# Mutations in a minibinder against a putative pyridoxamine 5'-phosphate oxidase domain

The target was a pyridoxamine 5'-phosphate oxidase putative domain-containing protein from the Terrabacteria group.

Target sequence: MSTQQFTRNIDLDSARDLLERVPRACIGFADAQGPQAQPVTFVWLDKRYFIGIPDAVKRQPDAGQEVVLLVDEGVFFYDLRAVYVRGHVQPTLPPPNAQGSHRWFELFPIKIVAWDYGTLHEVEVPDEH

Starting binder: MLFNIDELSFEEFNELIDEYLAEYVDVIKASDDPPYKGVSKSVLRRQVDDRVEFQVDKLSEAFKDKDKGVLRKGLYPKQLQEIPDLIEYFRR

Folding the sequences together gives this model.
């Protein structure tokens, strides 16, 4: 017997416009000094994830460090869309037309999840046991 | 321009956010945009706080047993950068 559930998860392709358009995001990482959240410049180019952090920021992620990237937009939860990317970063050259004095990293994804809180989709979840 | 957590104190961020939200309410009222019609400053402030909590929850998945209070402080500067863009959107 299936149980109906609702989800806001979407295919990443349905969030492509978000990734292409939104230039600001945030990351989370942790090191010996503890956890850190940092606003970043974000560029999605050729399906690759680039993160710019101002040079003046004291705490930068290390090469190879695990980072969570969150790209989101919306005023209210009913128009909120988000893409979560967990992965590891490596220093990289600035992407084309990068502005400002930033350190650039490429994020190599391990896990990607996308949500659209303005769309509620009914799914059937089988009862198992 | 991106901020980092060291640019302004938490009190300074909150004051600036409140100033921008007062302007944002006025712009929303003038736009008559149906999804935002009748929105108050206090409702918009709650959305800023809820958005920060959403960001904290998602970012914290990488940080088992981590202090979420530190993450909150890092995310309010992002909100300060975004509100002016929203004000410009509604002015069009």
């Amino acid at each position: 017997m299936s149980t109906q559930q609702f989800t806001r998860n979407i295919d990443l392709d349905s969030a492509r416009d978000l990734l292409e358009r939104v230039p600001r995001a945030c990351i989370g990482f942790a090191d010996a000094q503890g956890p850190q959240a940092q606003p970043v410049t974000f560029v999605w180019l050729d399906k690759r994830y680039f993160i710019g952090i101002p040079d003046a920021v004291k705490r930068q992620p290390d090469a190879g460090q695990e980072v969570v990237l969150l790209v989101d937009e919306g005023v209210f939860f009913y128009d909120l869309r988000a893409v979560y990317v967990r992965g590891h970063v490596q220093p990289t050259l600035p992407p084309p037309n990068a502005q400002g004095s930033h350190r650039w990293f490429e994020l190599f994804p391990i896990k990607i999840v996308a949500w659209d809180y303005g769309t509620l989709h009914e799914v059937e979840v089988p009862d198992e046991h | 321009m991106l901020f980092n957590i060291d640019e302004l104190s938490f009190e300074e961020f909150n004051e600036l956010i409140d100033e921008y939200l007062a302007e944002y309410v006025d712009v929303i009222k003038a736009s008559d945009d149906p999804p935002y019609k009748g929105v108050s400053k206090s409702v918009l402030r709650r959305q800023v706080d809820d958005r920060v909590e959403f960001q904290v929850d998602k970012l914290s998945e990488a940080f088992k047993d981590k202090d979420k209070g530190v993450l909150r402080k890092g995310l309010y500067p992002k909100q300060l950068q975004e509100i002016p863009d929203l004000i410009e959107y509604f002015r069009r």

All structures and binding outcomes were computed predictions, and none was measured experimentally.

## P35→D

Binder loop residue P35 formed a backbone hydrogen bond to target Y78. In the model, P35→D appeared to leave binding essentially unaffected. The aspartate made no persistent contact, suggesting that the hydrogen bond contributed little. The starting binder remained the working design.

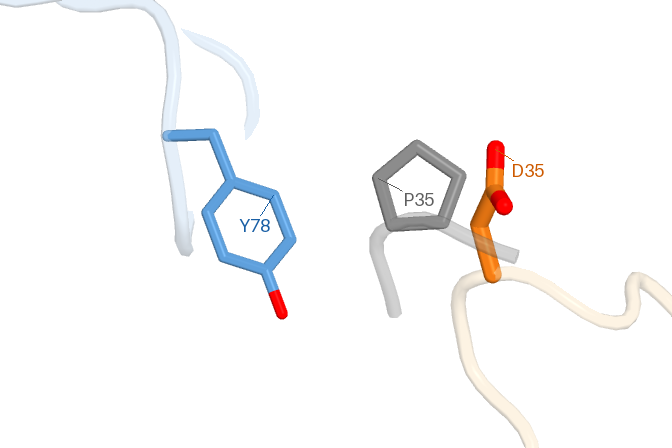
Binder P35→D beside target Y78, with the old side chain gray, the new one orange and the target blue. The close-ups each come from a single predicted structure, whose polar contacts are dashed; the text follows the consensus of the predictions, so the two can differ.

## D6→Y

Binder loop residue D6 only grazed target K58. D6→Y was predicted to give a better binder and became the working design. The tyrosine lay against target P39, P54 and V57 and hydrogen-bonded to the P39 backbone, while binder I5 also reached P39. An aromatic ring probably suited this nonpolar patch better than a short carboxylate.

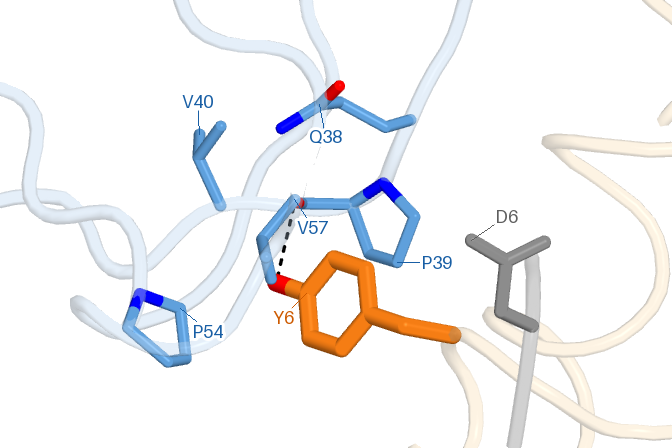
Binder D6→Y near target P39, P54 and V57, with the old binder superposed on the new pose.

## Y36→N, E61→Q and F63→I

Binder Y36 rested on target V75 and F76, binder E61 hydrogen-bonded to target Y84, and binder F63 covered target G28, F29, A30 and P35. The three mutations were expected to weaken the complex greatly and were discarded. The variant could not be placed reliably on the target. Losing two aromatic rings was a plausible cause, though no mutation was isolated here.

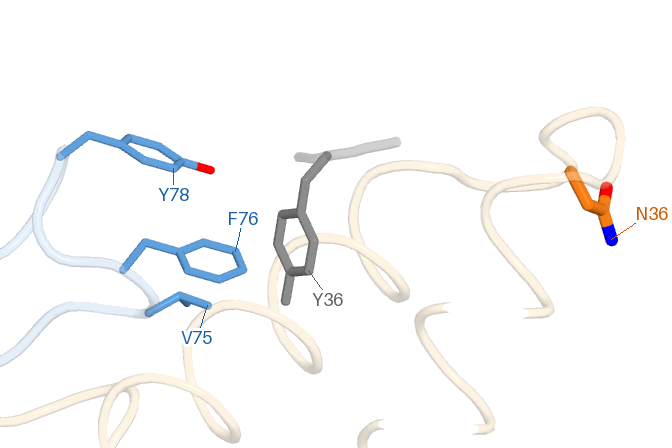
Binder Y36→N near target V75, F76 and Y78, superposed on the earlier pose.

## R51→K

Binder R51, in helix 2, contacted target L80 and hydrogen-bonded to the target G74 backbone. Compared with the working design, R51→K showed a predicted loss of affinity and was rejected. The lysine kept both contacts and formed a salt bridge with target D72, but binder I5 and Y6 lost interactions with target P39 and P54. That distant loss may have mattered more than the local chemistry.

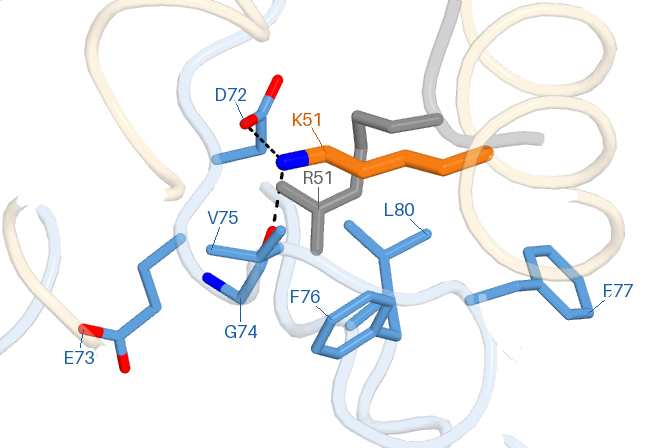
Binder R51→K among target D72, G74, V75, F77 and L80.

## Q47→I, G74→S and L75→A

Binder Q47 in helix 2 touched target F76. In binder helix 3, G74 skimmed target A37 to P39, and L75 sat on target C26 and A37. As modeled, the combination appeared to impair binding severely and was dropped. No reliable bound arrangement emerged. Shortening L75 may have left a nonpolar gap, but the other mutations could also have been responsible.

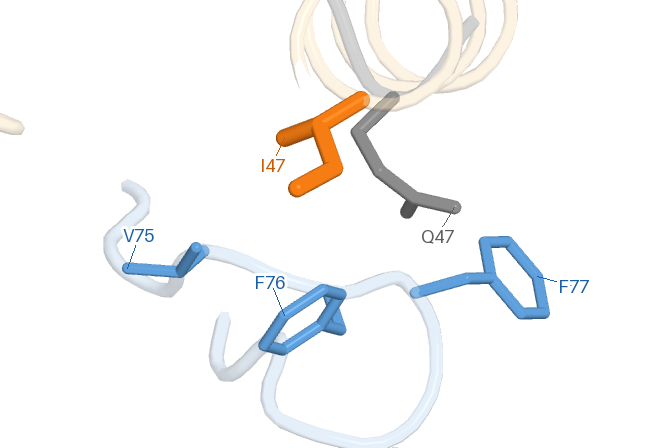
Binder Q47→I beside target V75, F76 and F77.

## P35→R, Q47→N and V70→D

Binder P35 and V70 lightly touched target Y78 and P35, respectively, and binder Q47 lay on target F76. This variant was predicted to be a better binder and became the working design. Binder R35 made a backbone hydrogen bond to target Y78, while D70 remained peripheral. Binder N47 kept the F76 contact and hydrogen-bonded to the backbone of target V75, a residue that binder F90 now also reached. A firmer hold on this target loop may have helped, although no single mutation could be credited.

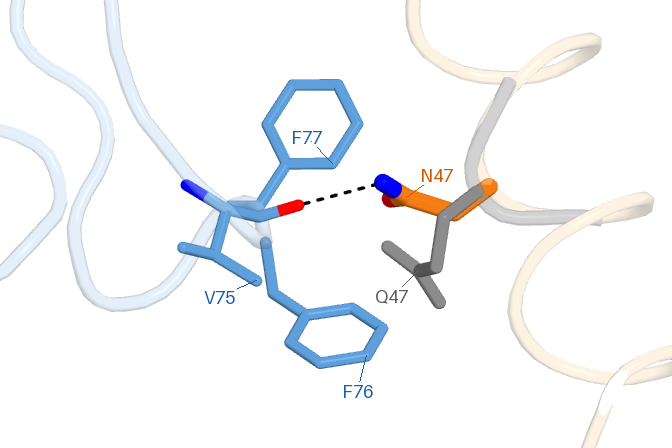
Binder Q47→N beside target V75, F76 and F77.

## Y36→F, A62→L and G74→Y

Binder Y36 contacted target V75, F76 and Y78 and hydrogen-bonded to target D79. Binder A62 grazed target E66 and V68, and binder G74 skimmed target A37 to P39. These mutations were expected to weaken the complex and were not kept. F36 retained only V75 and F76, while L62 gained contacts around target V68 and Y74 hydrogen-bonded to target Q36. Binder K78 lost its salt bridge to target D72. The added bulk may have disturbed the fit, but the individual effects were unresolved.

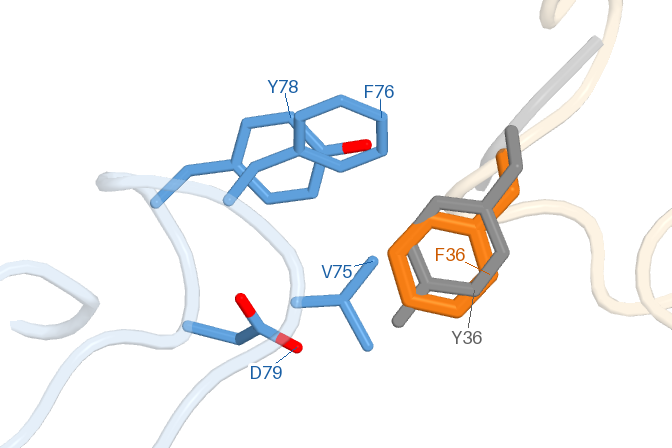
Binder Y36→F near target V75, F76, Y78 and D79.

## R51→M

In the working design, binder R51 formed a salt bridge with target D72, hydrogen-bonded to the target G74 backbone and touched target L80. R51→M showed about the same predicted affinity and was not adopted. Methionine gave up both polar interactions and lay against target F76 and L80. Nonpolar contact apparently compensated. Together with the lysine result, this suggested that positive charge here was neither necessary nor sufficient.

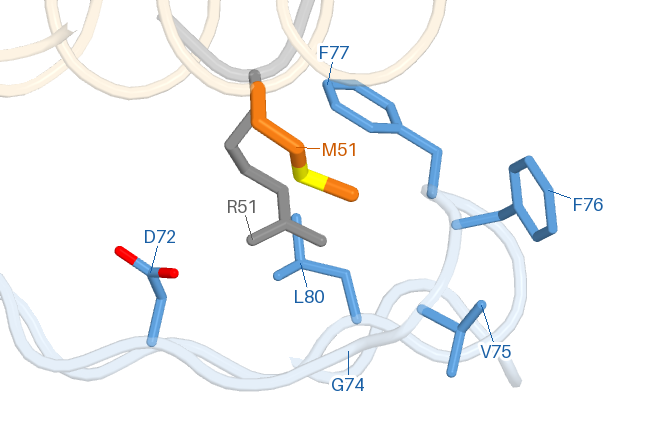
Binder R51→M among target D72, G74, F76 and L80.

## Y36→F, L59→I and D65→A

Binder Y36 engaged target V75, F76, Y78 and D79, binder L59 covered target C26 to G28 and V68, and binder D65 had no lasting contact. In the model, these mutations appeared to leave binding largely unaffected, and the working design stood. F36 again lost Y78 and D79, and I59 kept only G28. Binder A65 reached target P35 and binder F63 reached target V68, possibly offsetting those losses. The Y36 hydroxyl seemed dispensable in this combination.

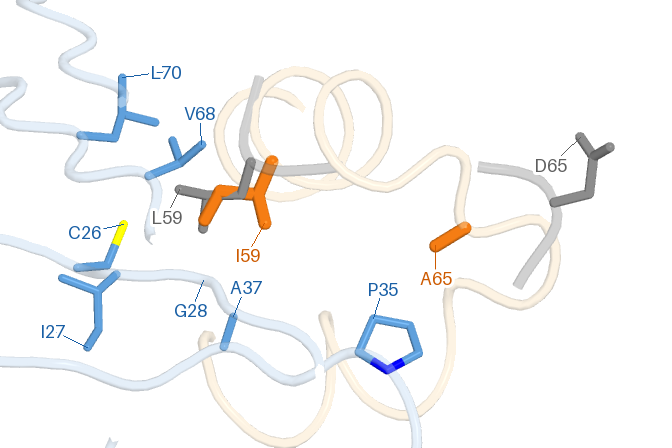
Binder L59→I and D65→A near target C26, G28, P35 and V68.

## Q55→Y

Binder Q55, in helix 2, touched target C26 and L70 and hydrogen-bonded to target D72. Q55→Y was predicted to be a worse binder and was rejected. The tyrosine kept the hydrogen bond but lost C26. Binder F54 and K58 both lost target L70, and F54 also lost target A82, suggesting that the ring crowded its neighbors out of position.

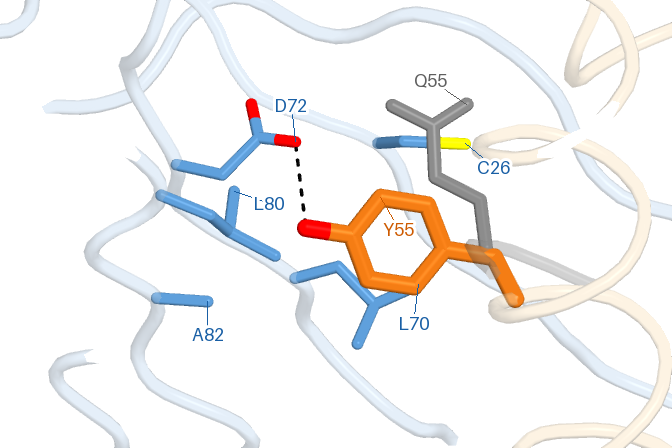
Binder Q55→Y near target C26, L70, D72 and A82.

## L71→I

Binder L71, in helix 3, rested on target P35, Q36 and A37. L71→I was expected to leave the complex about as stable and was not carried forward. Isoleucine touched the same residues, so the different branching apparently mattered little.

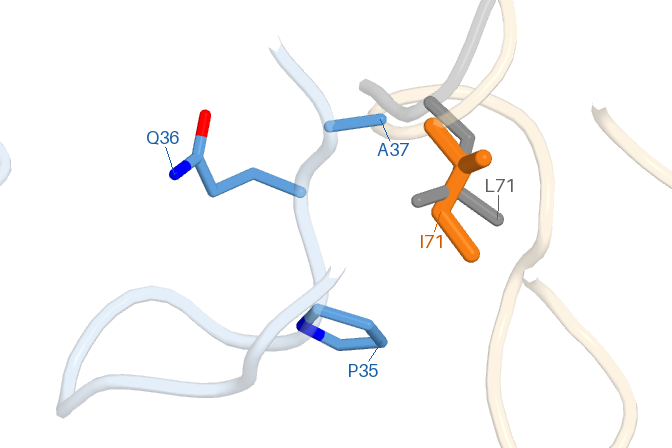
Binder L71→I against target P35, Q36 and A37.

## L71→Y

The same binder leucine, lying along target P35 to A37, was next replaced by tyrosine. The variant showed little change in predicted affinity, and leucine was retained. Of those three residues, the ring touched only P35. This position seemed tolerant of both size and shape.

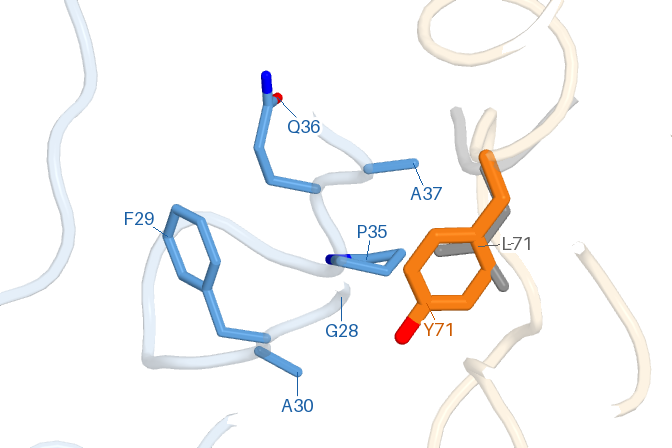
Binder L71→Y near target A30, P35, Q36 and A37.

## Y36→I, F54→G and G74→V

Binder Y36 held the target loop at V75, F76, Y78 and D79, and binder G74 lay close to target A37 to P39. Binder F54, in helix 2, contacted target L70, F77, L80, A82 and Y117. As modeled, the mutations appeared to impair binding severely and were discarded. The variant had no well-defined placement. Glycine at 54 would empty a hydrophobic site and could destabilize the helix, making it a likely but unproven cause.

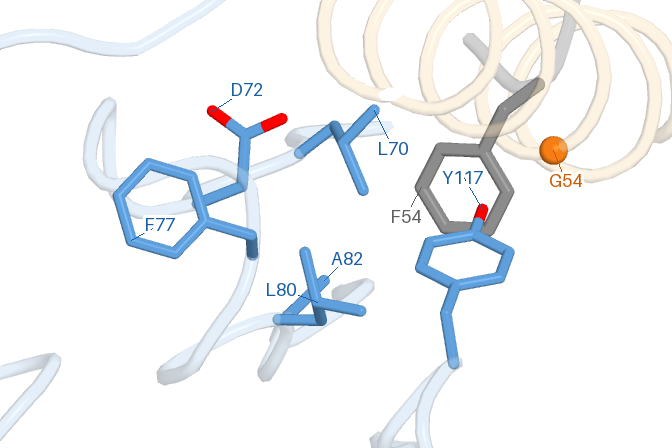
Binder F54→G among target L70, F77, L80, A82 and Y117.

## D85→A

Binder D85, in helix 3, formed a salt bridge with target R24. D85→A was predicted to give a better binder and became the working design. Alanine still touched R24, which now paired with binder E82. Binder R51 gained a hydrogen bond to the target V75 backbone, while binder K78 lost its salt bridge to target D72. The aspartate may have been redundant, and alanine generally favors a helix.

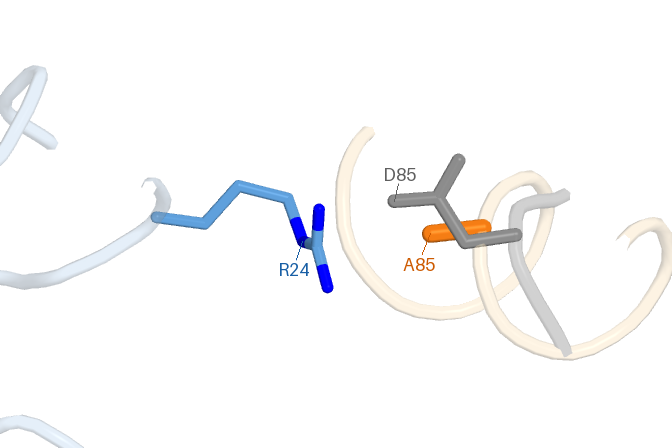
Binder D85→A beside target R24.

## K58→I, L71→I and P77→R

Binder K58 lay on target L70 and W115, binder L71 lay on target P35 to A37, and binder P77 had no persistent contact. The combination was expected to weaken the complex greatly and was dropped. I58 traded L70 for target Y84, I71 kept its contacts, and R77 reached target P39. New salt bridges formed, but binder R35 and Y36 lost interactions with target Y78 and D79. Because L71→I alone had been neutral, the other two mutations were the likelier causes.

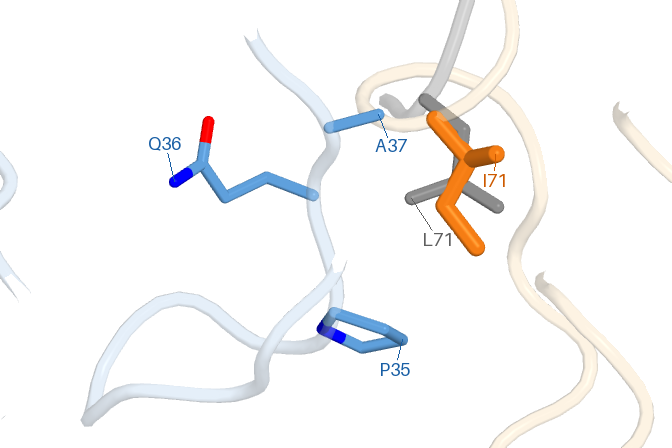
Binder L71→I against target P35, Q36 and A37.

## Q79→K

Binder Q79, in helix 3, made no lasting target contact. Compared with the working design, Q79→K showed a large loss of predicted affinity and was rejected. The lysine made no lasting contact either. Binder Y36 and R51 lost interactions with target D79 and V75, respectively, while binder K78 regained its salt bridge to target D72. These small shifts did not explain the size of the effect.

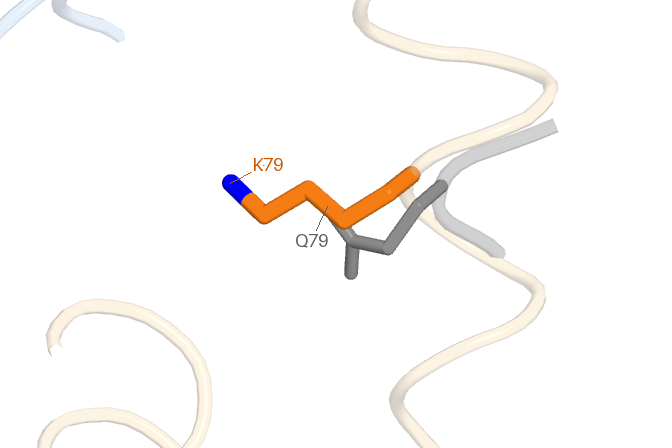
Binder Q79→K, with no target residue close enough to be drawn.

## F63→E

Binder F63, in helix 2, covered target G28, F29, A30 and P35. In the model, F63→E appeared to impair binding and was not kept. Glutamate touched only A30 and P35, and binder I5 and Y6 lost interactions with target P39 and P54. A carboxylate was probably a poor substitute for a ring on this nonpolar surface.

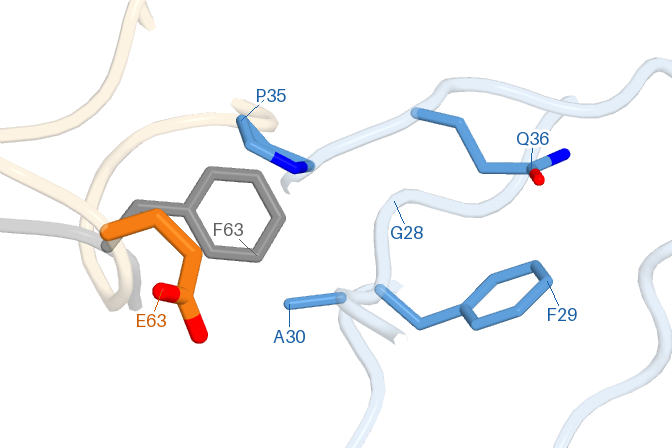
Binder F63→E near target G28, F29, A30 and P35.

## Final design and target preferences

The best design carried D6→Y, P35→R, Q47→N, V70→D and D85→A. It was predicted to bind far better than the starting binder, with a confidently modeled interface.

Final binder: MLFNIYELSFEEFNELIDEYLAEYVDVIKASDDPRYKGVSKSVLRRNVDDRVEFQVDKLSEAFKDKDKGDLRKGLYPKQLQEIPALIEYFRR

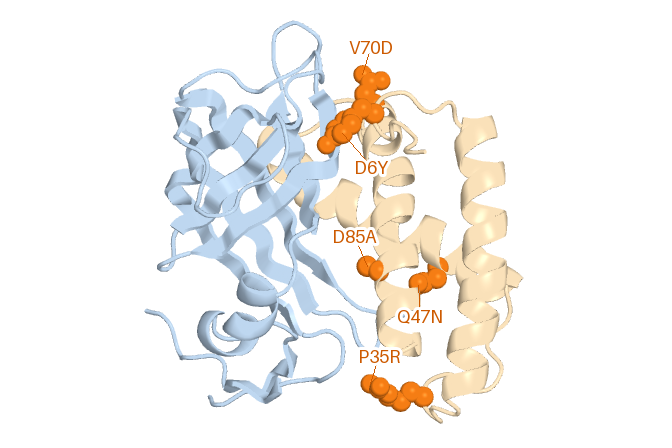
The final complex, with the target pale blue, the binder pale orange and side chains that differ from the start shown as orange spheres.

The predictions favored a largely nonpolar interface centered on binder helix 2. There, F54 filled the site around target L70, F77 and Y117, and F63 covered the target strand at G28 to A30, although only F63 was mutated alone. Between them, glutamine at 55 was preferred to a bulky tyrosine near target D72. At the edges, the models favored tyrosine at binder position 6 against target P39, P54 and V57, and alanine over aspartate at 85 beside target R24. The target loop from G74 to D79 was held by a ring at binder position 36, asparagine at 47, and arginine or methionine at 51. Binder position 71 accepted leucine, isoleucine or tyrosine.

The predictions disfavored glutamate at binder position 63 and lysine at 51 or 79. Every variant that replaced binder G74, shortened L75 or removed the ring at 36 also fared worse, but always alongside other mutations. Additional salt bridges were not a reliable route to stronger predicted binding.